Designing a minibinder for an HTH psq-type domain protein

Target, an HTH psq-type domain-containing protein from Hyphomicrobiales: MKRKRFTDEQIIAVLRENEAGAKAADLARKHGVSEATLYNWKAKYGGMNVSDAKRLKALEDENAKLKKLLADQMLEASALRELLSKKW

Starting binder, 94 residues: SPEADRVIRILRGIIRYLIRWAEELLRKSRDPEIDREARSVLRELRALLPEVDAVARERDPDRAQERYMRISKRKHALQERVIALDVEVRLANA

Structure prediction before any mutation:
Amino acid sequence: MKRKRFTDEQIIAVLRENEAGAKAADLARKHGVSEATLYNWKAKYGGMNVSDAKRLKALEDENAKLKKLLADQMLEASALRELLSKKW
Amino acid sequence: SPEADRVIRILRGIIRYLIRWAEELLRKSRDPEIDREARSVLRELRALLPEVDAVARERDPDRAQERYMRISKRKHALQERVIALDVEVRLANA
Repeated sequence: MKRKRFTDEQIIAVLRENEAGAKAADLARKHGVSEATLYNWKAKYGGMNVSDAKRLKALEDENAKLKKLLADQMLEASALRELLSKKW
Repeated sequence: SPEADRVIRILRGIIRYLIRWAEELLRKSRDPEIDREARSVLRELRALLPEVDAVARERDPDRAQERYMRISKRKHALQERVIALDVEVRLANA
């Protein structure tokens, strides 16, 4: 997956402009994104400050690490079960 | 055996992943106690890699299985410490 070109701070700033009255179509054109992107930003970050966004990012990163670890351990357990049925 | 090779490869991969995770936590640490614990965990994790390689070379299947199980138990304990460190780093940096 490609890295986003916008930081959480930049996204929140754009959403603040929209809340202050700037039209979504104008903001999309100004910042080089689609209106769909702005909608998705509102869904994810709406009502959040920069501190909240950083905390969300940190939790998402931890969740990804835990999911990766879980998947690998399930593979290990399955492989070990197969090995032990045939003796090492 | 192909089955033993696969199991060993998976365990080595998990250990390497935990090392990368702990290295990241060490870079993020702002607390000397967290820093000390992360370095201790990294030292122990890195020490497991040559032990895993020794299991791959063990010709006695019963000894290989025993060694594997010992490494796996130690890895699990270290894994819990890495996860606990992740929580501590995030709380300290919040």

The site runs along a helical stretch of the target, from Ala58 to Leu84, and continues to Lys86 and Trp88 in its tail. It mixes leucines with charged side chains, and the binder faces it with helices 1 and 3. All structures and binding effects here are predicted by computation, not measured in a laboratory. Each mutant carries binder replacements and is compared with the current lead, initially the starting binder.

1. Problem: What does p.Trp21Gln + p.Glu24Arg + p.Asp86Ala do? Solution: It is predicted to weaken binding greatly and is dropped. In the lead, binder Trp21 rests against target Lys65, Glu24 forms a salt bridge with that lysine, and Asp86 lies near target Glu62. The mutant cannot be placed reliably. Arginine beside Lys65 may be repulsive, but no replacement can be blamed individually.

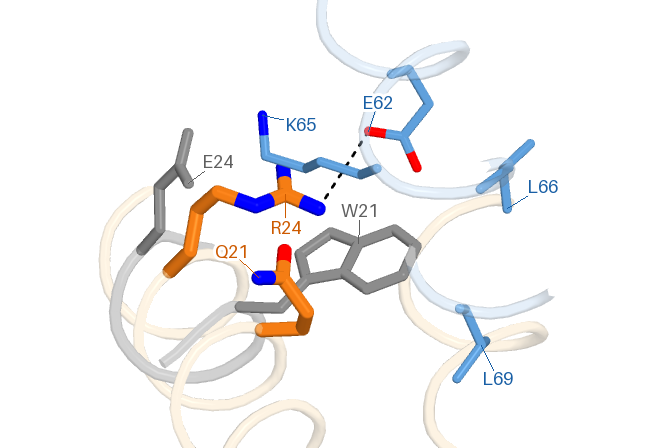
Binder p.Glu24Arg and p.Trp21Gln near target Glu62, Lys65, Leu66 and Leu69, with old side chains gray, new ones orange and target residues blue. Dashes in these pictures mark polar contacts in a single prediction; a bond that most other predictions lack is treated as absent in the text.

2. Problem: How does p.Val7Ala + p.Glu24Tyr + p.Asp86Ile fare? Solution: The calculation strongly disfavors it, again without a dependable binding arrangement. Binder Val7 normally nestles among target Ala79, Leu80 and Leu83. Alanine would fill less of that space, and Tyr24 cannot form a salt bridge with target Lys65, so several losses may add up.

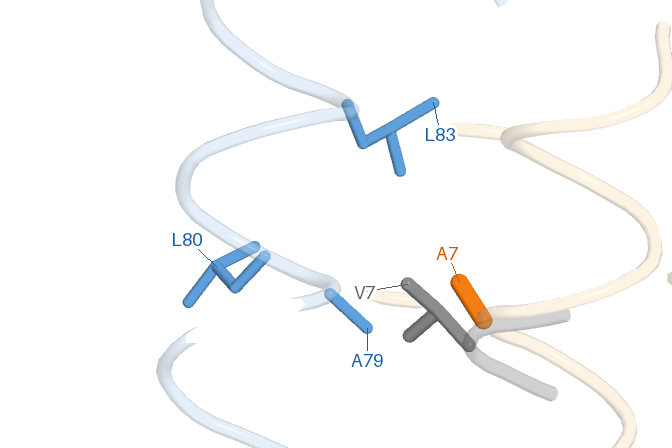
Binder p.Val7Ala beside target Ala79, Leu80 and Leu83.

3. Problem: What follows from p.Ala4Leu + p.Tyr17Phe + p.Pro61Asp? Solution: This mutant is predicted to bind more weakly. Binder Phe17 keeps the tyrosine's contacts with target Lys65 and Lys68 and adds Leu69. However, binder positions 4, 61, 64 and 65 all lose target Trp88. Disruption around that ring may outweigh a new salt bridge from binder Asp62 to target Lys87.

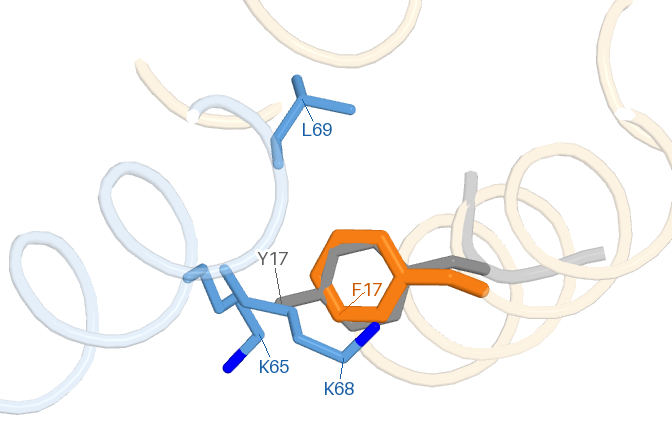
Binder p.Tyr17Phe beside target Lys65, Lys68 and Leu69.

4. Problem: What is the effect of p.Ala64Phe in helix 3? Solution: It is predicted to be neutral, and the lead stays. Binder Ala64 touches target Trp88, whereas phenylalanine meets target Leu83. Binder Gln65 and Tyr68 also lose Trp88, so the larger side chain appears to trade one hydrophobic contact for others.

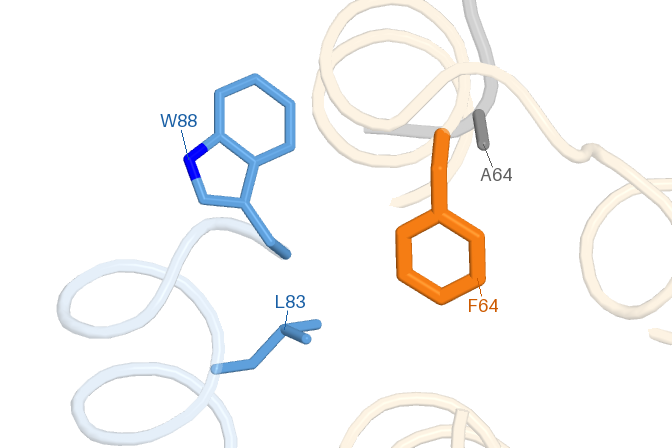
Binder p.Ala64Phe with target Leu83 and Trp88.

5. Problem: How does p.Glu3Val, early in helix 1, compare? Solution: Weaker binding is predicted. Valine still touches target Glu82 and Leu83 and removes a like-charge pairing with Glu82, but gives up the salt bridge to target Lys86. Binder Val7 and Ile83 also lose leucine contacts. These losses plausibly exceed the electrostatic relief.

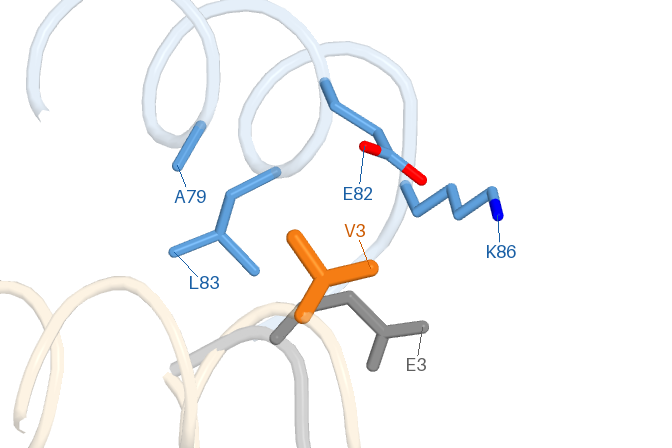
Binder p.Glu3Val near target Ala79, Glu82, Leu83 and Lys86.

6. Problem: What happens with p.Ala22Val + p.Gln65Lys + p.Ser72Arg? Solution: The mutant is predicted to bind more tightly and becomes the current lead. Binder Ser72 only grazes target Glu76, while arginine forms a salt bridge with it and lies against target Leu80. Binder Lys65 retains target Trp88 and adds Leu84. Position 22 has no lasting target contact either way. Both long side chains may help, though this mutant cannot apportion the credit.

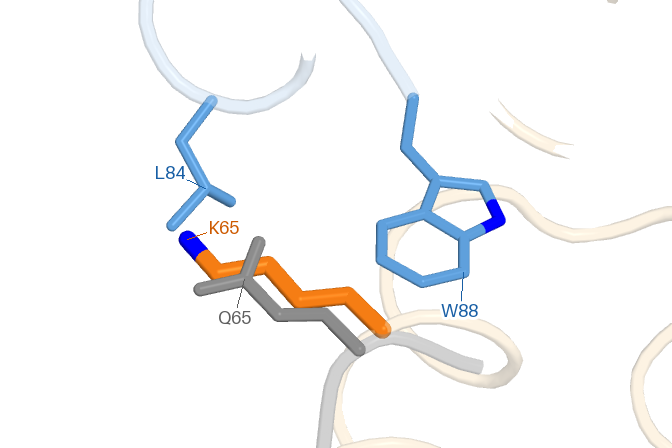
Binder p.Gln65Lys with target Leu84 and Trp88.

7. Problem: How does p.Arg72Lys, which keeps the charge, perform? Solution: It is predicted to weaken binding. Binder Lys72 merely brushes target Glu76 and Leu80, and the salt bridge disappears. Arginine's reach and broad guanidinium group seem to provide a fit that positive charge alone does not.

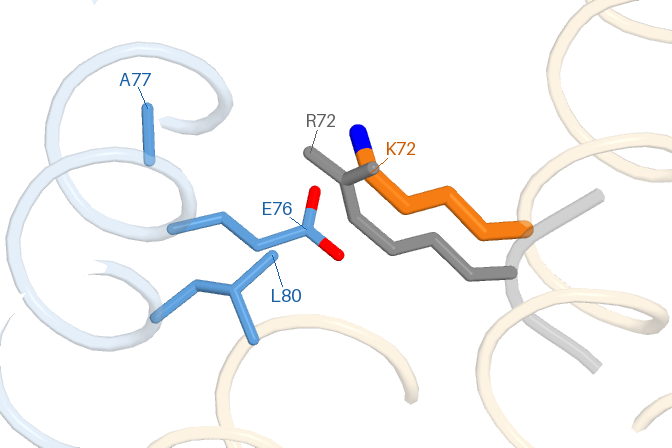
Binder p.Arg72Lys near target Glu76, Ala77 and Leu80.

8. Problem: What comes of p.Glu3Lys + p.Pro61Met + p.Ala64Lys? Solution: The combination is predicted to be strongly deleterious. Binder Lys3 pairs with target Glu82 but also approaches the positive target Lys86. Binder Met61 retains target Trp88, which Lys64 scarcely reaches, and binder positions 3, 4 and 7 lose target Leu83. The new salt bridge apparently cannot repay the disturbed hydrophobic packing.

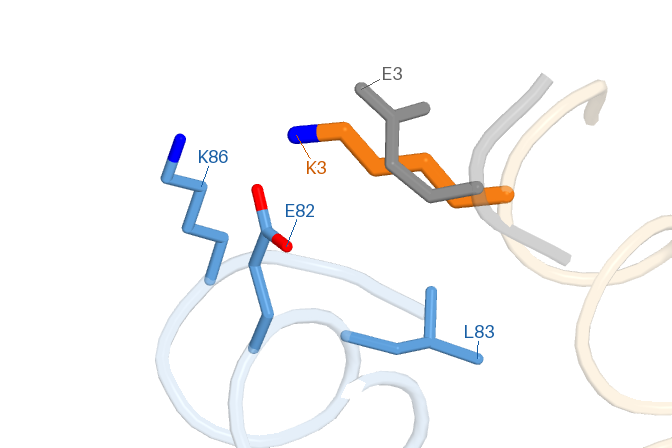
Binder p.Glu3Lys near target Glu82, Leu83 and Lys86.

9. Problem: What does p.Tyr17Glu do in helix 1? Solution: The calculation disfavors it. Binder Tyr17 lies against target Lys68, whereas glutamate makes only glancing contact with Lys68 and Leu69 and forms no salt bridge. A lysine has a long hydrocarbon stem, and covering it with a ring seems more useful here than offering an opposite charge.

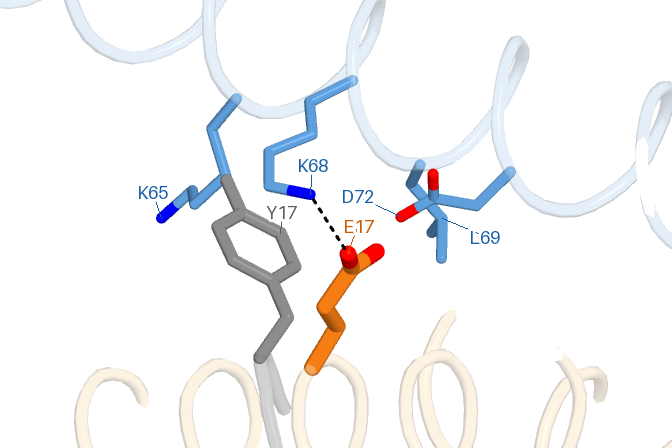
Binder p.Tyr17Glu near target Lys65, Lys68, Leu69 and Asp72.

10. Problem: How does p.Val41Ile in helix 2 fare? Solution: Predicted binding is essentially unchanged, and the replacement is not kept. Neither side chain makes lasting contact with the target, consistent with a conservative change outside the interface.

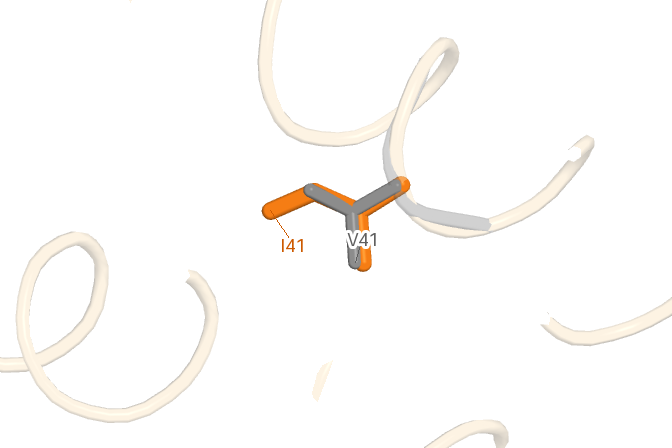
Binder p.Val41Ile, with no target residue close enough to draw.

11. Problem: What is the result of p.Tyr68Glu? Solution: Much weaker binding is predicted, with no reliable placement of the binder. Binder Tyr68 hydrogen-bonds to target Glu76 and contacts target Leu80 and Trp88. Glutamate lacks the ring and would bring negative charge toward Glu76, probably undermining both roles at once.

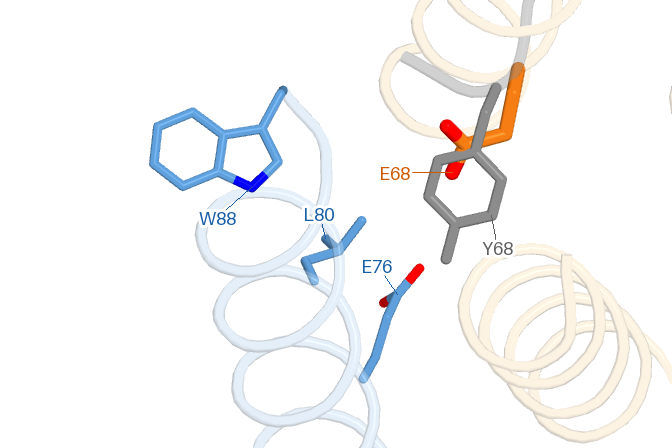
Binder p.Tyr68Glu with target Glu76, Leu80 and Trp88.

12. Problem: What does p.Asp86Ser do late in helix 3? Solution: It is predicted to strengthen binding, and this mutant becomes the current lead. Binder Asp86 sits near the like-charged target Glu62, while serine hydrogen-bonds to it, probably turning repulsion into attraction. Binder Leu18, Trp21 and Arg90 also gain contacts with target Leu69, Leu66 and Leu59, respectively. The earlier alanine and isoleucine came with other replacements, so their own effects remain unknown.

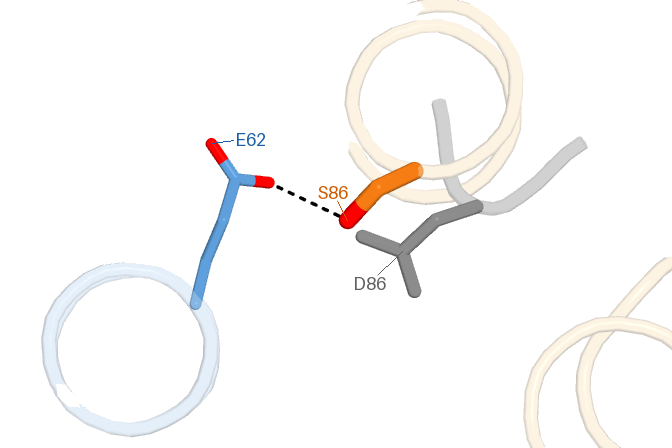
Binder p.Asp86Ser beside target Glu62.

13. Problem: How does p.Trp21Gln behave alone? Solution: It is predicted to be deleterious. Binder Trp21 spans target Lys65 and Leu66, but glutamine reaches only Lys65. The hydrogen bond from binder Ser86 to target Glu62 also goes, suggesting that the large ring helps hold this end of the interface in position.

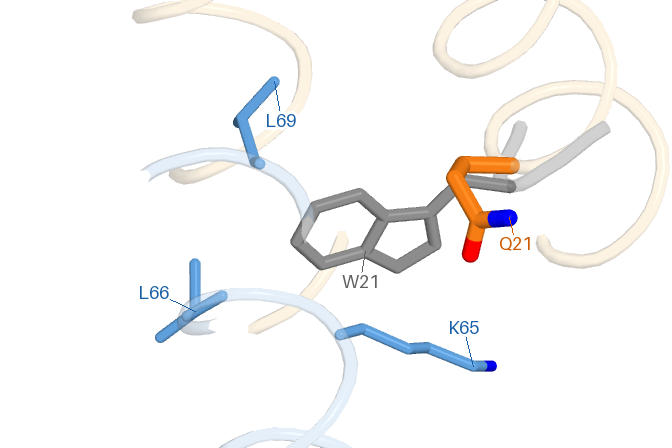
Binder p.Trp21Gln near target Lys65, Leu66 and Leu69.

14. Problem: And what about p.Trp21Ser? Solution: This mutant is also predicted to bind more weakly. Binder Ser21 keeps no stable target contact, and Ser86 again loses its hydrogen bond. As with glutamine, binder Tyr17 gains contacts with target Leu69 and the Lys65 backbone, evidently too little to replace the tryptophan.

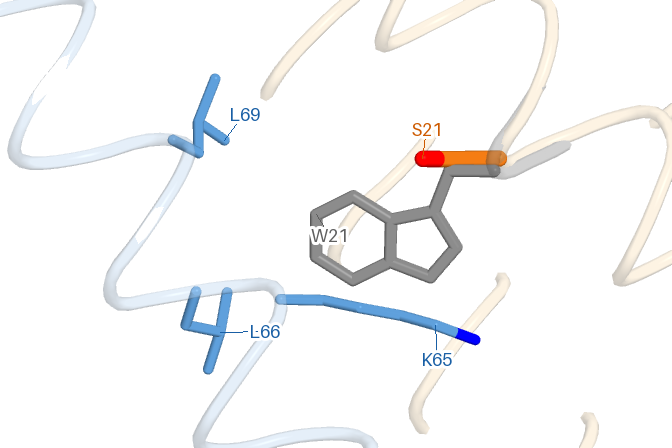
Binder p.Trp21Ser near target Lys65, Leu66 and Leu69.

15. Problem: How does p.Glu3Gln + p.Glu24Asp + p.Arg72Asn compare? Solution: It is disfavored by the calculation. Binder Gln3 gains firmer contact with target Leu83, and Asp24 preserves the salt bridge to target Lys65. Binder Asn72 hydrogen-bonds to target Glu76 but lacks arginine's salt bridge and contact with target Leu80. That is a plausible cause, although it is not isolated here.

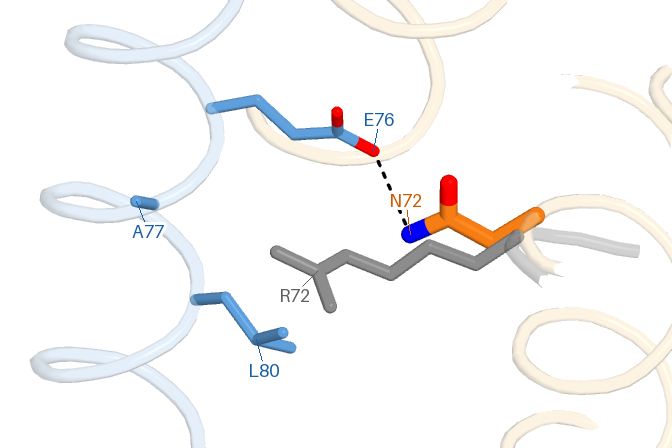
Binder p.Arg72Asn near target Glu76, Ala77 and Leu80.

16. Problem: What follows from p.Glu3Arg + p.Ala4Glu + p.Leu18Arg? Solution: The calculation predicts a large loss of binding. Binder Arg3 meets the like-charged target Lys86, Glu4 loses the alanine's contact with target Trp88, and Arg18 hardly reaches target Leu69, which leucine contacts well. Charges at two hydrophobic contacts, together with repulsion, probably share the blame.

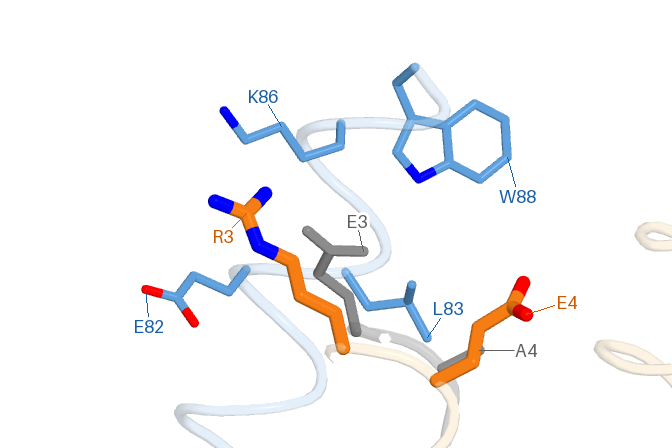
Binder p.Glu3Arg and p.Ala4Glu near target Glu82, Leu83, Lys86 and Trp88.

17. Problem: What is the effect of p.Val55Phe + p.Ala64Tyr + p.Tyr68His? Solution: It is predicted to weaken binding. Binder Tyr64 adds target Leu83 to its Trp88 contact, and His68 retains target Glu76 and Leu80. Yet binder positions 4, 65 and 68 lose Trp88, and position 55 loses its faint touch. Rearrangement around that tryptophan may be responsible.

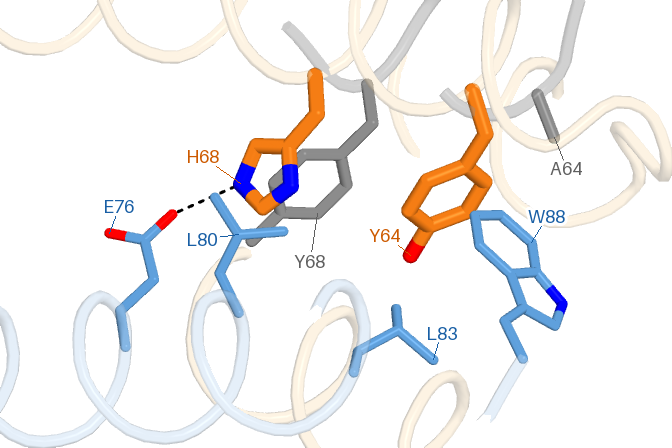
Binder p.Tyr68His and p.Ala64Tyr with target Glu76, Leu80, Leu83 and Trp88.

18. Problem: What does p.Arg72Ala do? Solution: Binding is predicted to be weaker. Binder Ala72 is too short to maintain contact with target Glu76 or Leu80. A salt bridge gained between binder Arg6 and target Glu82 does not compensate. Together with the lysine mutant, this supports a specific role for arginine.

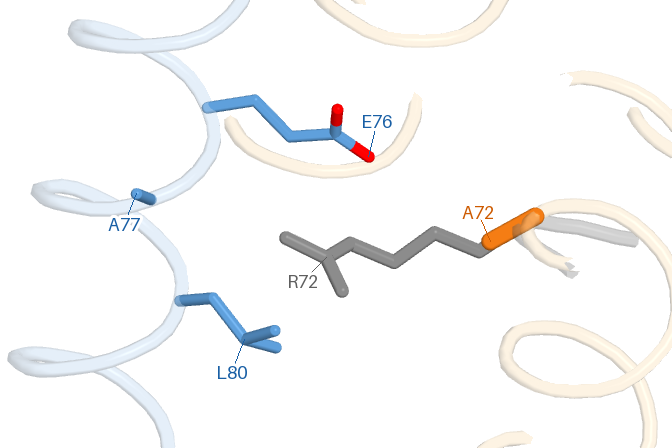
Binder p.Arg72Ala near target Glu76, Ala77 and Leu80.

The best design overall is mutant 12, carrying p.Ala22Val + p.Gln65Lys + p.Ser72Arg + p.Asp86Ser. It is predicted to bind much more tightly than the starting binder, with a confidently modelled interface.

Final binder: SPEADRVIRILRGIIRYLIRWVEELLRKSRDPEIDREARSVLRELRALLPEVDAVARERDPDRAKERYMRIRKRKHALQERVIALSVEVRLANA

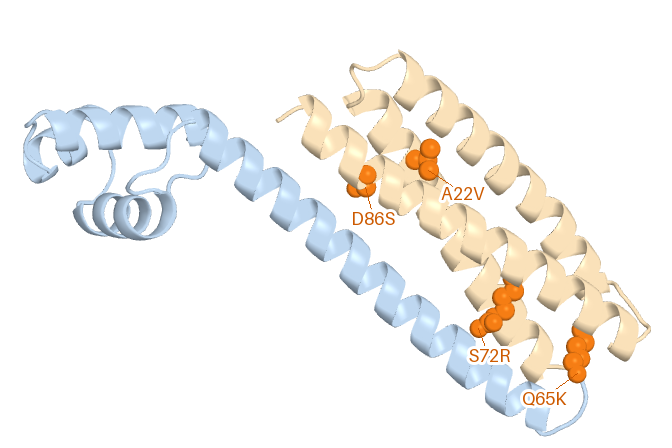
The final complex, with the target pale blue, the binder pale orange and side chains that differ from the start as orange spheres.

For this target, the predictions favor hydrophobic cover along the helix, combined with well-placed polar partners. At the center, binder Tyr68 and Arg72 each engage both target Glu76 and Leu80. Toward the tail, binder Ala4, Pro61, Ala64, Lys65 and Tyr68 surround target Trp88, while binder Val7 meets target Ala79, Leu80 and Leu83.

Toward the other end, the predictions favor aromatic rings at binder positions 17 and 21, over target Lys65, Lys68 and Leu66, and a neutral hydrogen-bond donor, Ser86, facing target Glu62. The final model also has binder Leu18 against target Leu69, and salt bridges from binder Glu24 to target Lys65 and from binder Arg90 to target Glu62, though these are not tested singly.

The calculations argue against acids at binder positions 17, 68 and 86, smaller polar residues at 21, and lysine or alanine at 72. Added bulk at 64 brings no predicted gain, and mutants that put new charges at 4, 61 or 64 are disfavored, although each carries other replacements too.